# Mutating an antibody Fv against the p60 NlpC/P60 domain

The starting design was an antibody Fv modelled against the NlpC/P60 domain of probable endopeptidase p60 from Listeria grayi.

Target sequence: SASFSALYAEAKKHLGKPYTWGARGPSTFDCSGFTSYVFNQVGLSLSGNSATQYANSTKISESQAQPGDLVFFNYGSGIAHVGIYIGGGQMIDAQDNGVSIDNIHGNGWGQYLVGFGRV

Starting design: VH: QVQLVQSGAEVKKPGASVKVSCKASGYTFTDHPIHWVRQAPGQGLEWIGYIDPEYDYTYYNQKFKNRVTMTRDTSTSTAYMELSRLRSEDTAVYYCARLLIDESTKVSALDIWGQGTTLTVSS VL: DIQMTQSPSSLSASVGDRVTITCKASQSVIKSGYNQLNWYQQKPGKAPKLLIYAASTLQSGVPSRFSGSGSGTDFTLTISPVQAEDFATYYCQQNYQYPWTFGAGTKLELK

The two are predicted to dock like this:
């Protein structure tokens, strides 16, 4: 849609930028800082860490997920990672190698995937 | 002791459904995903899918997507796998297994397995 | 899907021997420097038992005669020295990408 196009265009500007714990952009990001920054830049409100973003989102099944939804991951002690779903089983996210495009069911991510949320 | 105890053997006709249970004990059930894996007689291992019992999230091998449903009951610490429209090639031992995640390195493995549930599908 | 090719399909050994089993993934299984590759042992009529995870990390309670090595696409399980209780079938498994896939297995038999 038009709103996803703007969101994704904003997200792509940051590809390759470094990951820094607690960072909220625009120079470096953590996972939730990246999603918050990108949403804010296109006029959408999103705040909090990844767990807060999950708690405050409308829960969406994977079959109903659309580009622009958030995708969430649990490393064992609760939600700890979030990305922006871009369709086709892919997300754009800030992770330890920087902002990148990742396969949500591959690239070592699938075992941690726990849900989708709509802002 | 950490263990997964599965329901007993099943004999079914083609077209029927089966629901296998997997009861966890000795650990906090909602802290670990449960994976399901099957093994046909004399064959190797085939991954079916998983459920995260905390978030009620499931993901299935596309081979089974239209025929498998995984659920859980957190009050009884029990995971379930239901397979429908059974065929003779579904004859196998079905295992549940717990996923252990090392949070610091983000690696994982199936560290505790149920004893297996034998399903025989024959006319 | 990632194909896991194990070799050999079977081998014979005597107690005391050194045995190597290989596993090749059709693509790299590394995430953040860690190999998403596990090894399991299965005895007849029993569930698989985890031996090694992350290619080379020994699971708690598994004897040190088991070791794993390799990286990326090429992995090896080594048993040295082989003991009587080690005669079983061994499977490698990748957990990098769904569907998770296992090798076809290597049956270790008493010579």
């Amino acid at each position: 849609s038009a709103s996803f196009s703007a969101l994704y265009a904003e997200a792509k500007k940051h590809l390759g930028k470094p990951y820094t714990w607690g960072a909220r952009g625009p120079s470096t990001f953590d996972c939730s800082g990246f999603t918050s920054y990108v949403f804010n830049q296109v006029g959408l409100s999103l705040s909090g860490n990844s767990a807060t973003q999950y708690a405050n989102s409308t829960k969406i099944s994977e079959s109903q997920a659309q580009p622009g939804d958030l995708v969430f991951f649990n490393y064992g002690s609760g939600i700890a990672h979030v990305g922006i779903y871009i369709g086709g089983g892919q997300m754009i996210d800030a992770q330890d190698n920087g902002v990148s495009i990742d396969n949500i069911h591959g690239n070592g991510w699938g075992q941690y995937l726990v849900g989708f949320g709509r802002v | 002791q950490v263990q997964l105890v599965q329901s007993g053997a099943e004999v079914k006709k083609p077209g029927a459904s089966v629901k296998v249970s997997c009861k966890a004990s000795g650990y906090t059930f909602t802290d670990h995903p449960i994976h399901w894996v099957r093994q046909a007689p004399g064959q190797g291992l085939e991954w079916i899918g998983y459920i995260d019992p905390e978030y009620d999230y499931t993901y299935y091998n596309q081979k089974f997507k239209n025929r498998v449903t995984m659920t859980r009951d957190t009050s009884t610490s029990t995971a379930y796998m239901e397979l429908s429209r059974l065929r003779s090639e579904d004859t196998a031992v079905y295992y549940c297994a717990r996923l252990l995640i090392d949070e610091s390195t983000k690696v994982s493995a199936l560290d505790i397995w149920g004893q297996g549930t034998t399903l025989t599908v024959s006319s | 899907d990632i194909q896991m090719t194990q070799s050999p399909s079977s081998l014979s050994a005597s107690v005391g021997d050194r045995v190597t089993i290989t596993c090749k993934a059709s693509q790299s299984v590394i995430k953040s420097g860690y190999n998403q590759l596990n090894w399991y042992q299965q005895k007849p009529g029993k569930a698989p038992k985890l031996l090694i995870y992350a290619a080379s990390t020994l699971q708690s309670g598994v004897p040190s005669r088991f070791s794993g090595s390799g990286s990326g696409t090429d992995f090896t399980l080594t048993i040295s020295p082989v003991q009587a209780e080690d005669f079983a079938t061994y499977y490698c498994q990748q957990n990098y990408q769904y569907p998770w896939t296992f090798g076809a297995g290597t049956k270790l038999e008493l010579k």

All structures and changes in binding were computed, and none was measured at the bench. Numbering runs sequentially along each chain, not by an antibody scheme. Binder residues are marked VH or VL, and the rest belong to the target.

The Fv sat mainly across the target's His105 to Gly115 stretch. In CDR-H2, VH Tyr55 and VH Tyr57 lay against Val114, while CDR-H3 covered Tyr75 and Tyr112. CDR-L3 paired its backbone with His105, Asn107 and Gly108, and both chains hydrogen-bonded to Gln111. Each variant was made from, and compared with, the best design so far, called the parent.

## 1. VH Tyr57 and VL Asn95

Mutating VH tyrosine 57 to glutamate and VL asparagine 95 to serine was predicted to be severely damaging. In the parent, the tyrosine hydrogen-bonded to Glu62 and covered Leu113, Val114 and Gly115, while the asparagine bonded to Gln111. The variant could not be placed reliably, so repulsion from Glu62 was only a possible explanation.

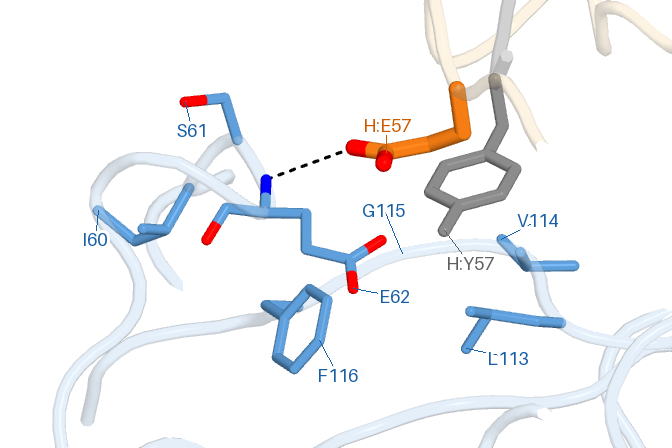
VH tyrosine 57 (gray) to glutamate (orange), with target residues including Glu62, Leu113 and Val114 (blue). These views use one predicted model apiece and draw its polar contacts as dashes; a bond that most other predictions lack is treated as absent in the text.

## 2. VH Tyr50, Tyr59 and Ile101

Changing VH tyrosine 50 to methionine, VH tyrosine 59 to aspartate and VH isoleucine 101 to phenylalanine was expected to hurt greatly. The original residues had, respectively, bonded to the Gly110 and Leu113 backbone, leaned on Glu62 and His105, and rested against Tyr75 and Tyr112. No dependable complex emerged, and the blame could not be divided.

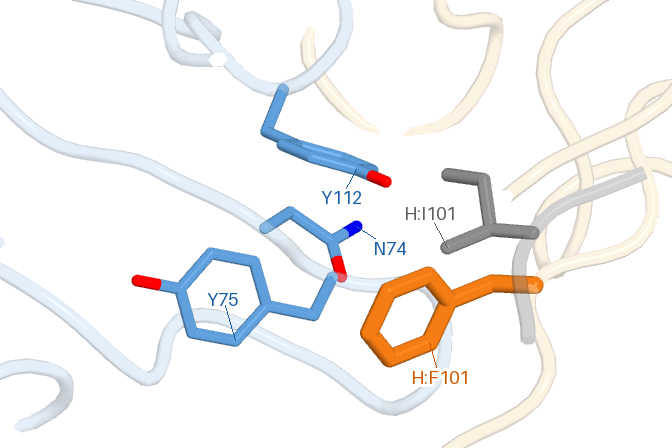
VH isoleucine 101 to phenylalanine, beside target Asn74, Tyr75 and Tyr112.

## 3. VH Asp31

VH aspartate 31 to glutamate was predicted to be tolerated but no better, and the parent stayed. The aspartate only grazed Gly76, and the longer acid found no lasting partner, suggesting a peripheral position.

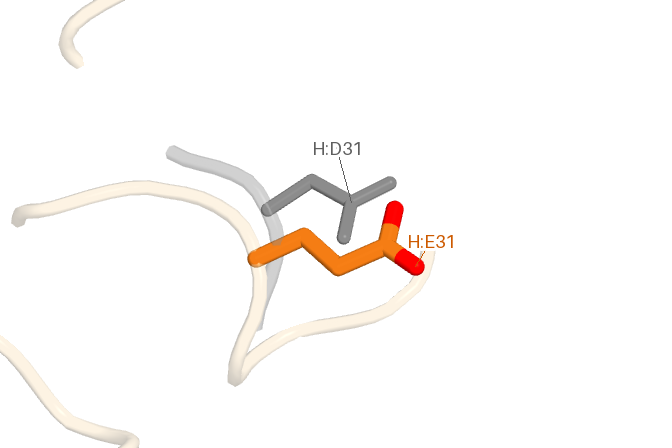
VH aspartate 31 to glutamate, with no target residue near enough to draw.

## 4. VH Tyr57 and VL Gln97

Pairing VH tyrosine 57 to glutamate with VL glutamine 97 to glutamate was expected to hurt. VL Glu97 still lay against Gly106. VH Glu57 retained packing only with Val114 and put a negative charge near Glu62, formerly a hydrogen-bond partner. VH Tyr50 also lost its bonds to the target backbone. Repulsion and the missing ring seemed the likeliest causes.

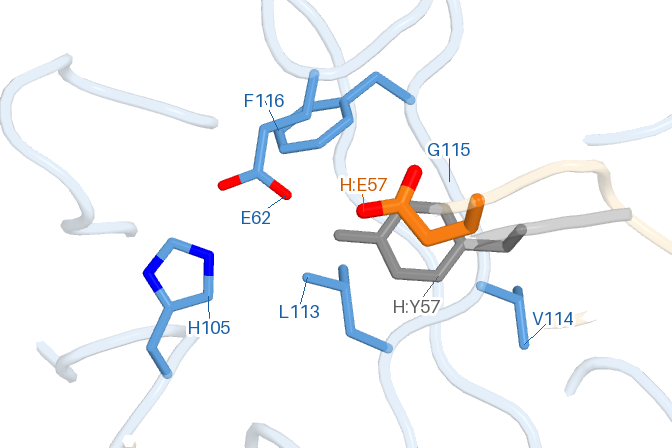
VH tyrosine 57 to glutamate, near target Glu62, His105 and Val114.

## 5. VH Ser108

On its own, VH serine 108 to asparagine was predicted to be damaging. The serine had hydrogen-bonded to Gln111, whereas the asparagine merely pressed against it, and CDR-H2 lost contacts with Gly110, Val114 and Asn74. The larger side chain may have nudged the Fv out of position.

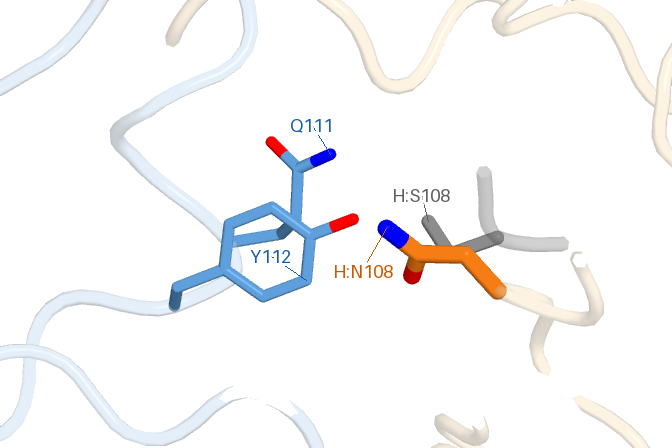
VH serine 108 to asparagine, beside target Gln111 and Tyr112.

## 6. VH Ile101

VH isoleucine 101 to asparagine was expected to hurt. The asparagine stayed against Tyr75 and Tyr112 and even added a hydrogen bond to the Tyr75 backbone. That bond probably did not repay the cost of drawing a polar amide out of water into an aromatic patch.

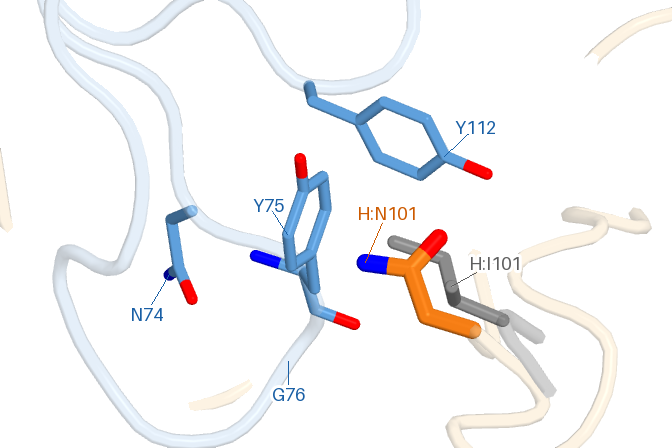
VH isoleucine 101 to asparagine, with target Tyr75, Gly76 and Tyr112.

## 7. VH Tyr55, VH Tyr57 and VL Tyr96

Together, VH tyrosine 55 to valine, VH tyrosine 57 to valine and VL tyrosine 96 to threonine were predicted to be highly damaging. VH Tyr55 had spanned Tyr54, Asn74, Ile79 and Val114, VH Tyr57 had covered Leu113 to Gly115, and VL Tyr96 had held Asn107 and Gly108. Short, branched side chains presumably could not cover the same surface, though the new pose was too uncertain to confirm this.

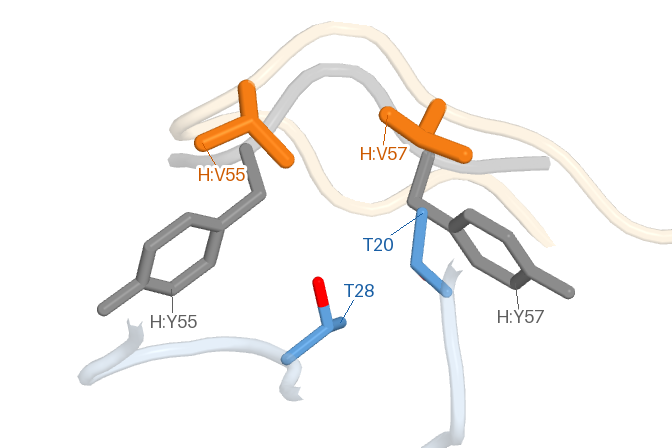
VH tyrosines 55 and 57 to valine, with the old binder overlaid on the new pose near target Thr20 and Thr28.

## 8. VH Glu103 and VL Gln36

Mutating VH glutamate 103 to lysine and VL glutamine 36 to leucine was predicted to be strongly advantageous, and this variant became the parent. The glutamate had touched Tyr75 and Gly76 and bonded to Ser77, while the lysine only skimmed that loop. The leucine gave up a hydrogen bond to Gln111 and hardly met the target.

The contacts did not explain the gain. Burying the original polar groups may have cost more than their bonds returned, but neither mutation was tested alone.

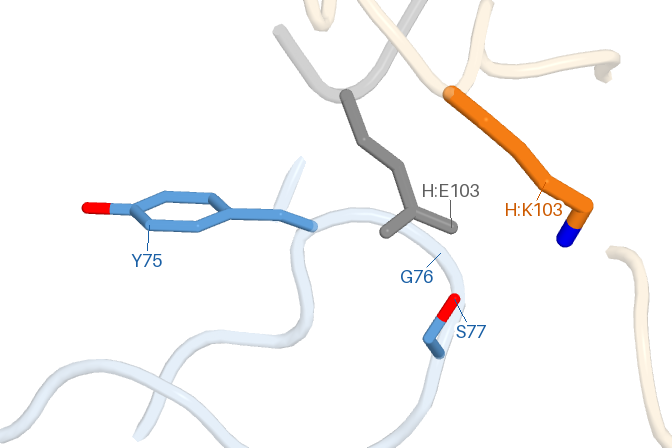
VH glutamate 103 to lysine, beside target Tyr75, Gly76 and Ser77.

## 9. VH Tyr57 and Lys106

VH tyrosine 57 to glutamate, combined with VH lysine 106 to arginine, was expected to hurt. The arginine reproduced the lysine's contacts with Tyr75 and Tyr112. The glutamate again faced Glu62 and abandoned most of the surface from Leu113 to Phe116, making it the more probable cause.

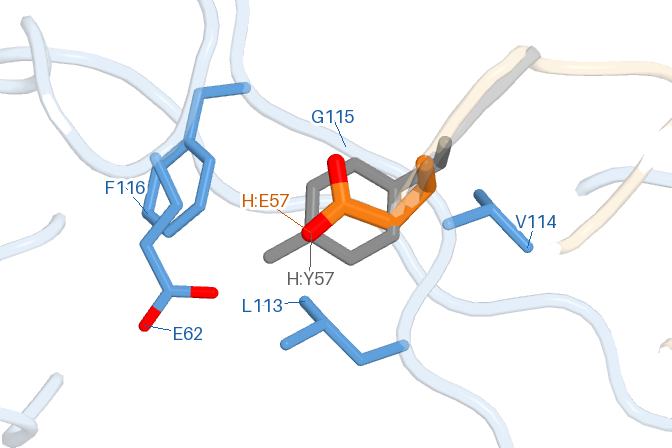
VH tyrosine 57 to glutamate, with target Glu62 and Leu113 through Phe116.

## 10. VH Tyr59 and VL Trp100

The variant carrying VH tyrosine 59 to lysine and VL tryptophan 100 to asparagine was predicted to be severely damaging. The tyrosine had rested on Glu62 and His105, and the tryptophan on Gln111. Replacing broad rings with polar side chains plausibly weakened support from both chains, but there was no trustworthy structure to inspect.

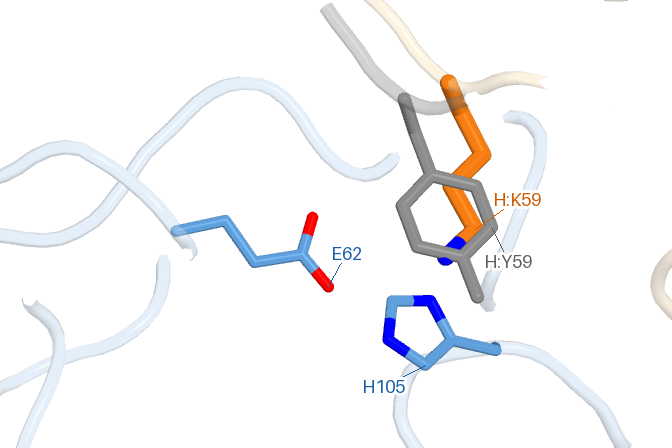
VH tyrosine 59 to lysine, near target Glu62 and His105.

## 11. VL Tyr98

VL tyrosine 98 to histidine was expected to help slightly and was carried forward. Histidine preserved the packing and backbone bonds at His105 and Gly110 and added a hydrogen bond to His105. Its smaller ring, able to donate or accept such bonds, may have suited this polar spot. Elsewhere, VH Asp52 gained a bond to Asn74.

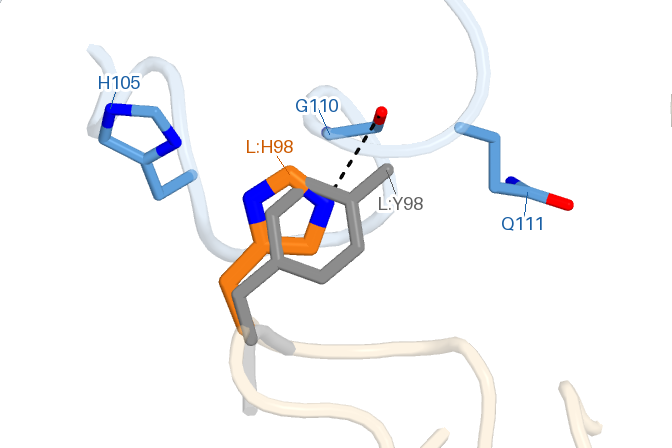
VL tyrosine 98 to histidine, with target His105, Gly110 and Gln111.

## 12. VH Tyr55, Lys106 and Ser108

Changing VH tyrosine 55 to glutamine, VH lysine 106 to valine and VH serine 108 to leucine was expected to hurt badly. These mutations removed the ring lying against Ile79 and Val114, shortened the side chain along Tyr75 and Tyr112, and replaced a hydroxyl bonded to Gln111 with nonpolar bulk. The Fv's placement became uncertain, so lost packing and crowding remained conjectures.

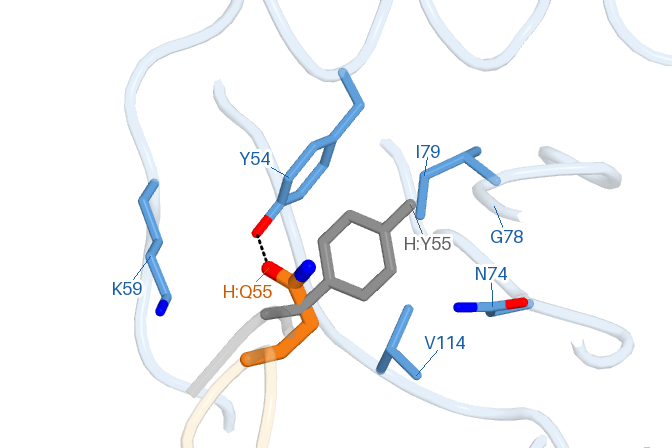
VH tyrosine 55 to glutamine, among target Tyr54, Asn74, Ile79 and Val114.

## 13. VH Tyr57 and VL His98

VH tyrosine 57 to isoleucine with VL histidine 98 to threonine was predicted to be very damaging. No convincing pose was found. Isoleucine could not supply the tyrosine's bond to Glu62 or its flat face, and threonine may have been too short to bridge His105 and Gly110.

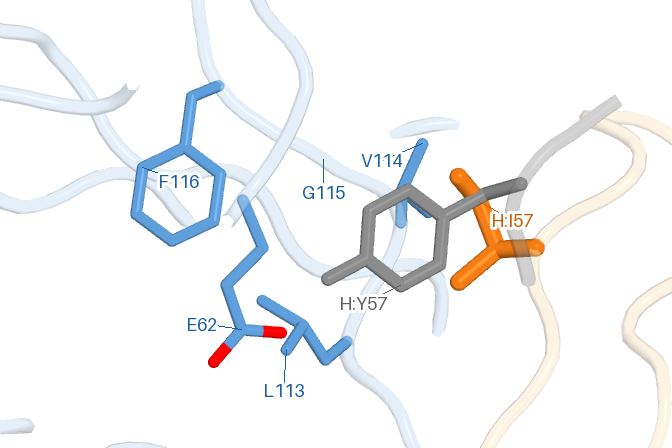
VH tyrosine 57 to isoleucine, beside target Glu62 and Leu113 through Phe116.

## 14. VH Ser108, VL Gln97 and VL Trp100

The combination of VH serine 108 to glycine, VL glutamine 97 to glutamate and VL tryptophan 100 to phenylalanine was predicted to be slightly advantageous and became the parent. Glycine lost the side-chain bond to Gln111 but kept the backbone one. Phenylalanine still lay against Gln111, and the glutamate only brushed His105 and Gly106. Smaller residues may have eased the fit around Gln111, although no single mutation could be credited.

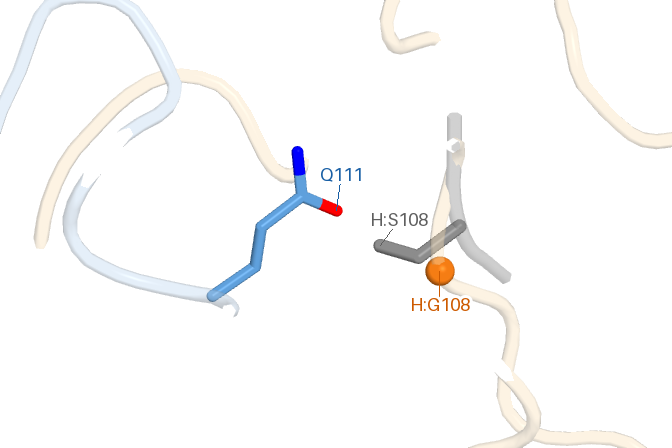
VH serine 108 to glycine, next to target Gln111.

## 15. VH Tyr57, VL Tyr96 and VL His98

Mutating VH tyrosine 57 to phenylalanine, VL tyrosine 96 to histidine and VL histidine 98 to asparagine was expected to hurt slightly. Their side-chain bonds to Glu62, Asn107 and His105, respectively, disappeared. Phenylalanine still covered Leu113 to Phe116, and CDR-L3 kept its backbone pairing, which probably limited the loss.

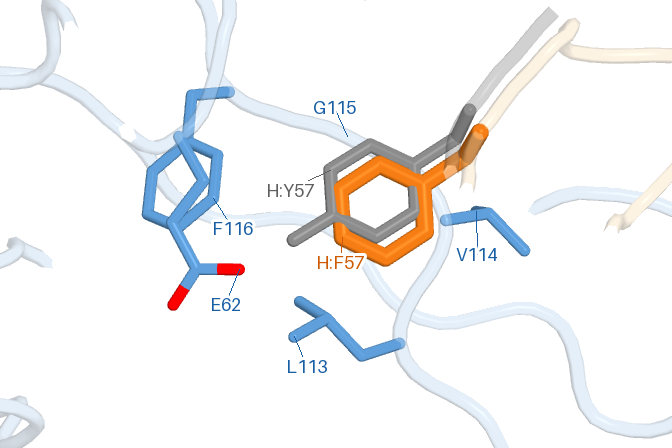
VH tyrosine 57 to phenylalanine, with target Glu62 and Leu113 through Phe116.

## 16. VH Asp52, VH Val107 and VL Leu36

VH aspartate 52 to asparagine, VH valine 107 to threonine and VL leucine 36 to phenylalanine were together predicted to be damaging. The asparagine eased away from Val114, the threonine stayed marginal, and the phenylalanine settled against Gly108. Despite some new contacts, VH Tyr55 lost its bond to the Ile79 backbone and VH Tyr57 left Gly115 and Phe116, suggesting an unfavorable shift of CDR-H2.

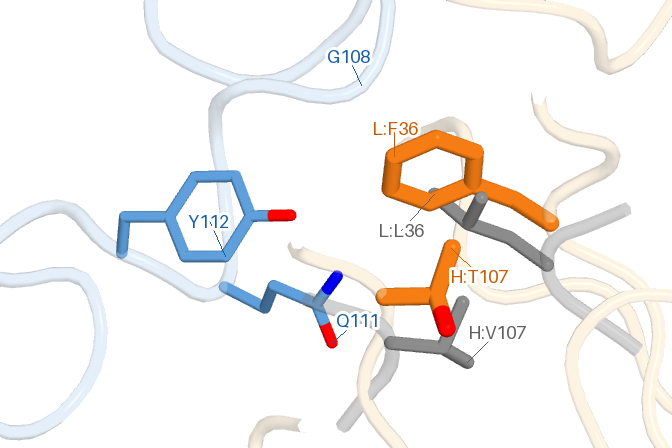
VL leucine 36 to phenylalanine and VH valine 107 to threonine, near target Gly108, Gln111 and Tyr112.

## 17. VH Tyr59 and VL Lys31

Changing VH tyrosine 59 to threonine and VL lysine 31 to leucine was expected to hurt. Threonine scarcely reached His105, where the ring had rested. Leucine still met Gly108 but lost the lysine's packing against Trp109 and its bond to the Asn107 backbone. Either loss of reach could have been responsible.

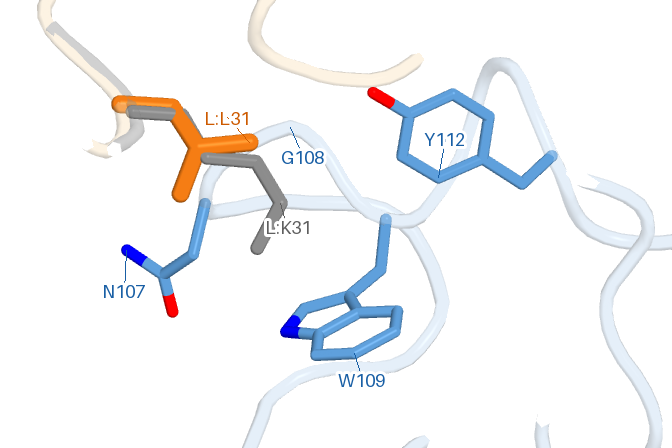
VL lysine 31 to leucine, beside target Asn107, Gly108 and Trp109.

## 18. VL Gly33 and His98

VL glycine 33 to arginine with VL histidine 98 to glutamine was predicted to be tolerated, with no gain, so neither was kept. Like the glycine, the arginine made no consistent contact. Glutamine reproduced histidine's interactions with His105 and Gly110, suggesting that a polar group of similar reach could stand in for the ring.

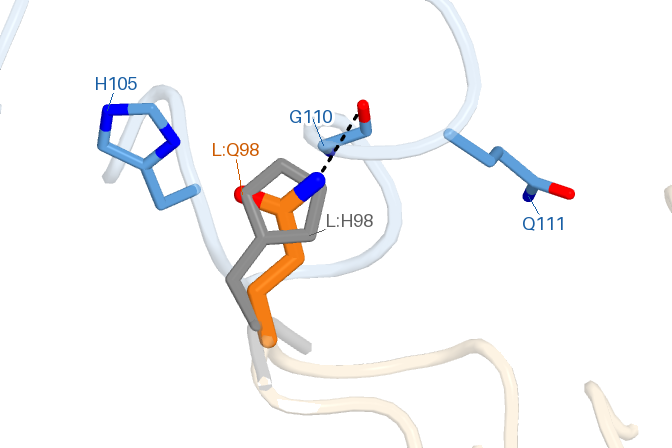
VL histidine 98 to glutamine, with target His105, Gly110 and Gln111.

## 19. VH Lys106 and VL Asn95

Mutating VH lysine 106 to aspartate and VL asparagine 95 to histidine was expected neither to help nor to hurt, and the parent stood. The aspartate lost packing against Tyr75 but kept the backbone bond to Tyr112, which perhaps made the charge reversal acceptable. The histidine, like the asparagine, made only glancing contact with Gly108 and Gln111.

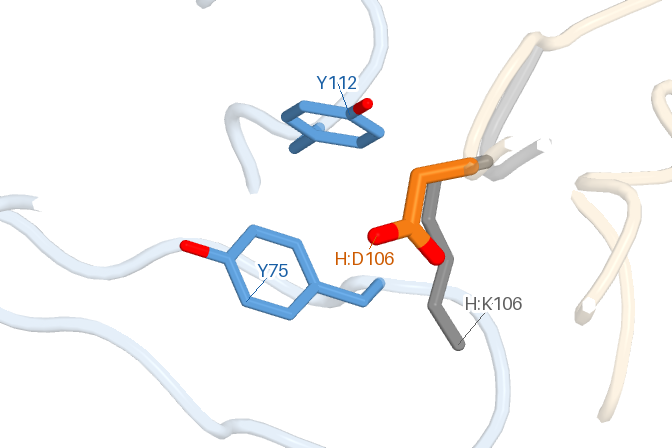
VH lysine 106 to aspartate, near target Tyr75 and Tyr112.

## The final design

Variant 14 was the best overall, with a confidently modelled interface and far better predicted binding than the start. It carried VH Lys103, VH Gly108, VL Leu36, VL Glu97, VL His98 and VL Phe100.

Final sequence: VH: QVQLVQSGAEVKKPGASVKVSCKASGYTFTDHPIHWVRQAPGQGLEWIGYIDPEYDYTYYNQKFKNRVTMTRDTSTSTAYMELSRLRSEDTAVYYCARLLIDKSTKVGALDIWGQGTTLTVSS VL: DIQMTQSPSSLSASVGDRVTITCKASQSVIKSGYNLLNWYQQKPGKAPKLLIYAASTLQSGVPSRFSGSGSGTDFTLTISPVQAEDFATYYCQQNYEHPFTFGAGTKLELK

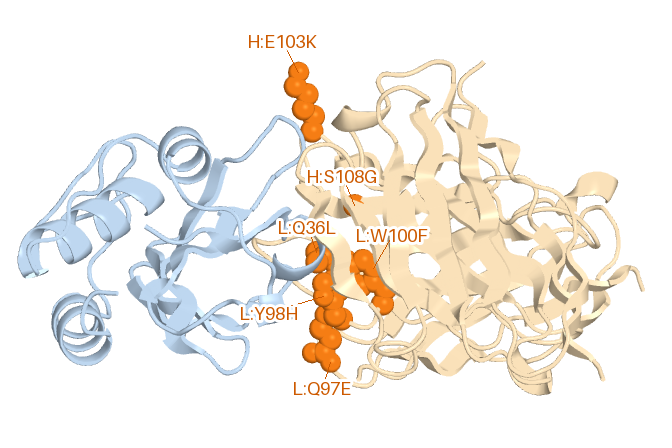
The final complex, with the target pale blue, the binder pale orange and side chains that differ from the start as orange spheres.

## What this target wanted from a binder

The predictions favored an aromatic CDR-H2, with VH Tyr55 against Ile79 and Val114, VH Tyr57 across Leu113 to Phe116 and bonded to Glu62, and VH Tyr59 on His105. Every variant that replaced one fared worse, although each carried other mutations too. Nonpolar isoleucine was preferred at VH 101, against Tyr75 and Tyr112.

Around Gln111, they favored glycine or serine at VH 108 and an aromatic ring at VL 100. The His105 to Gly108 loop was best met by CDR-L3 backbone pairing, with histidine or glutamine at VL 98 and probably tyrosine at VL 96 and lysine at VL 31. The largest gain came jointly from lysine at VH 103 and leucine at VL 36, despite their sparse contacts.

The predictions argued against an acid facing Glu62, short branched replacements for the CDR-H2 rings, added bulk at VH 108, and an amide at VH 101, even one that made a new hydrogen bond.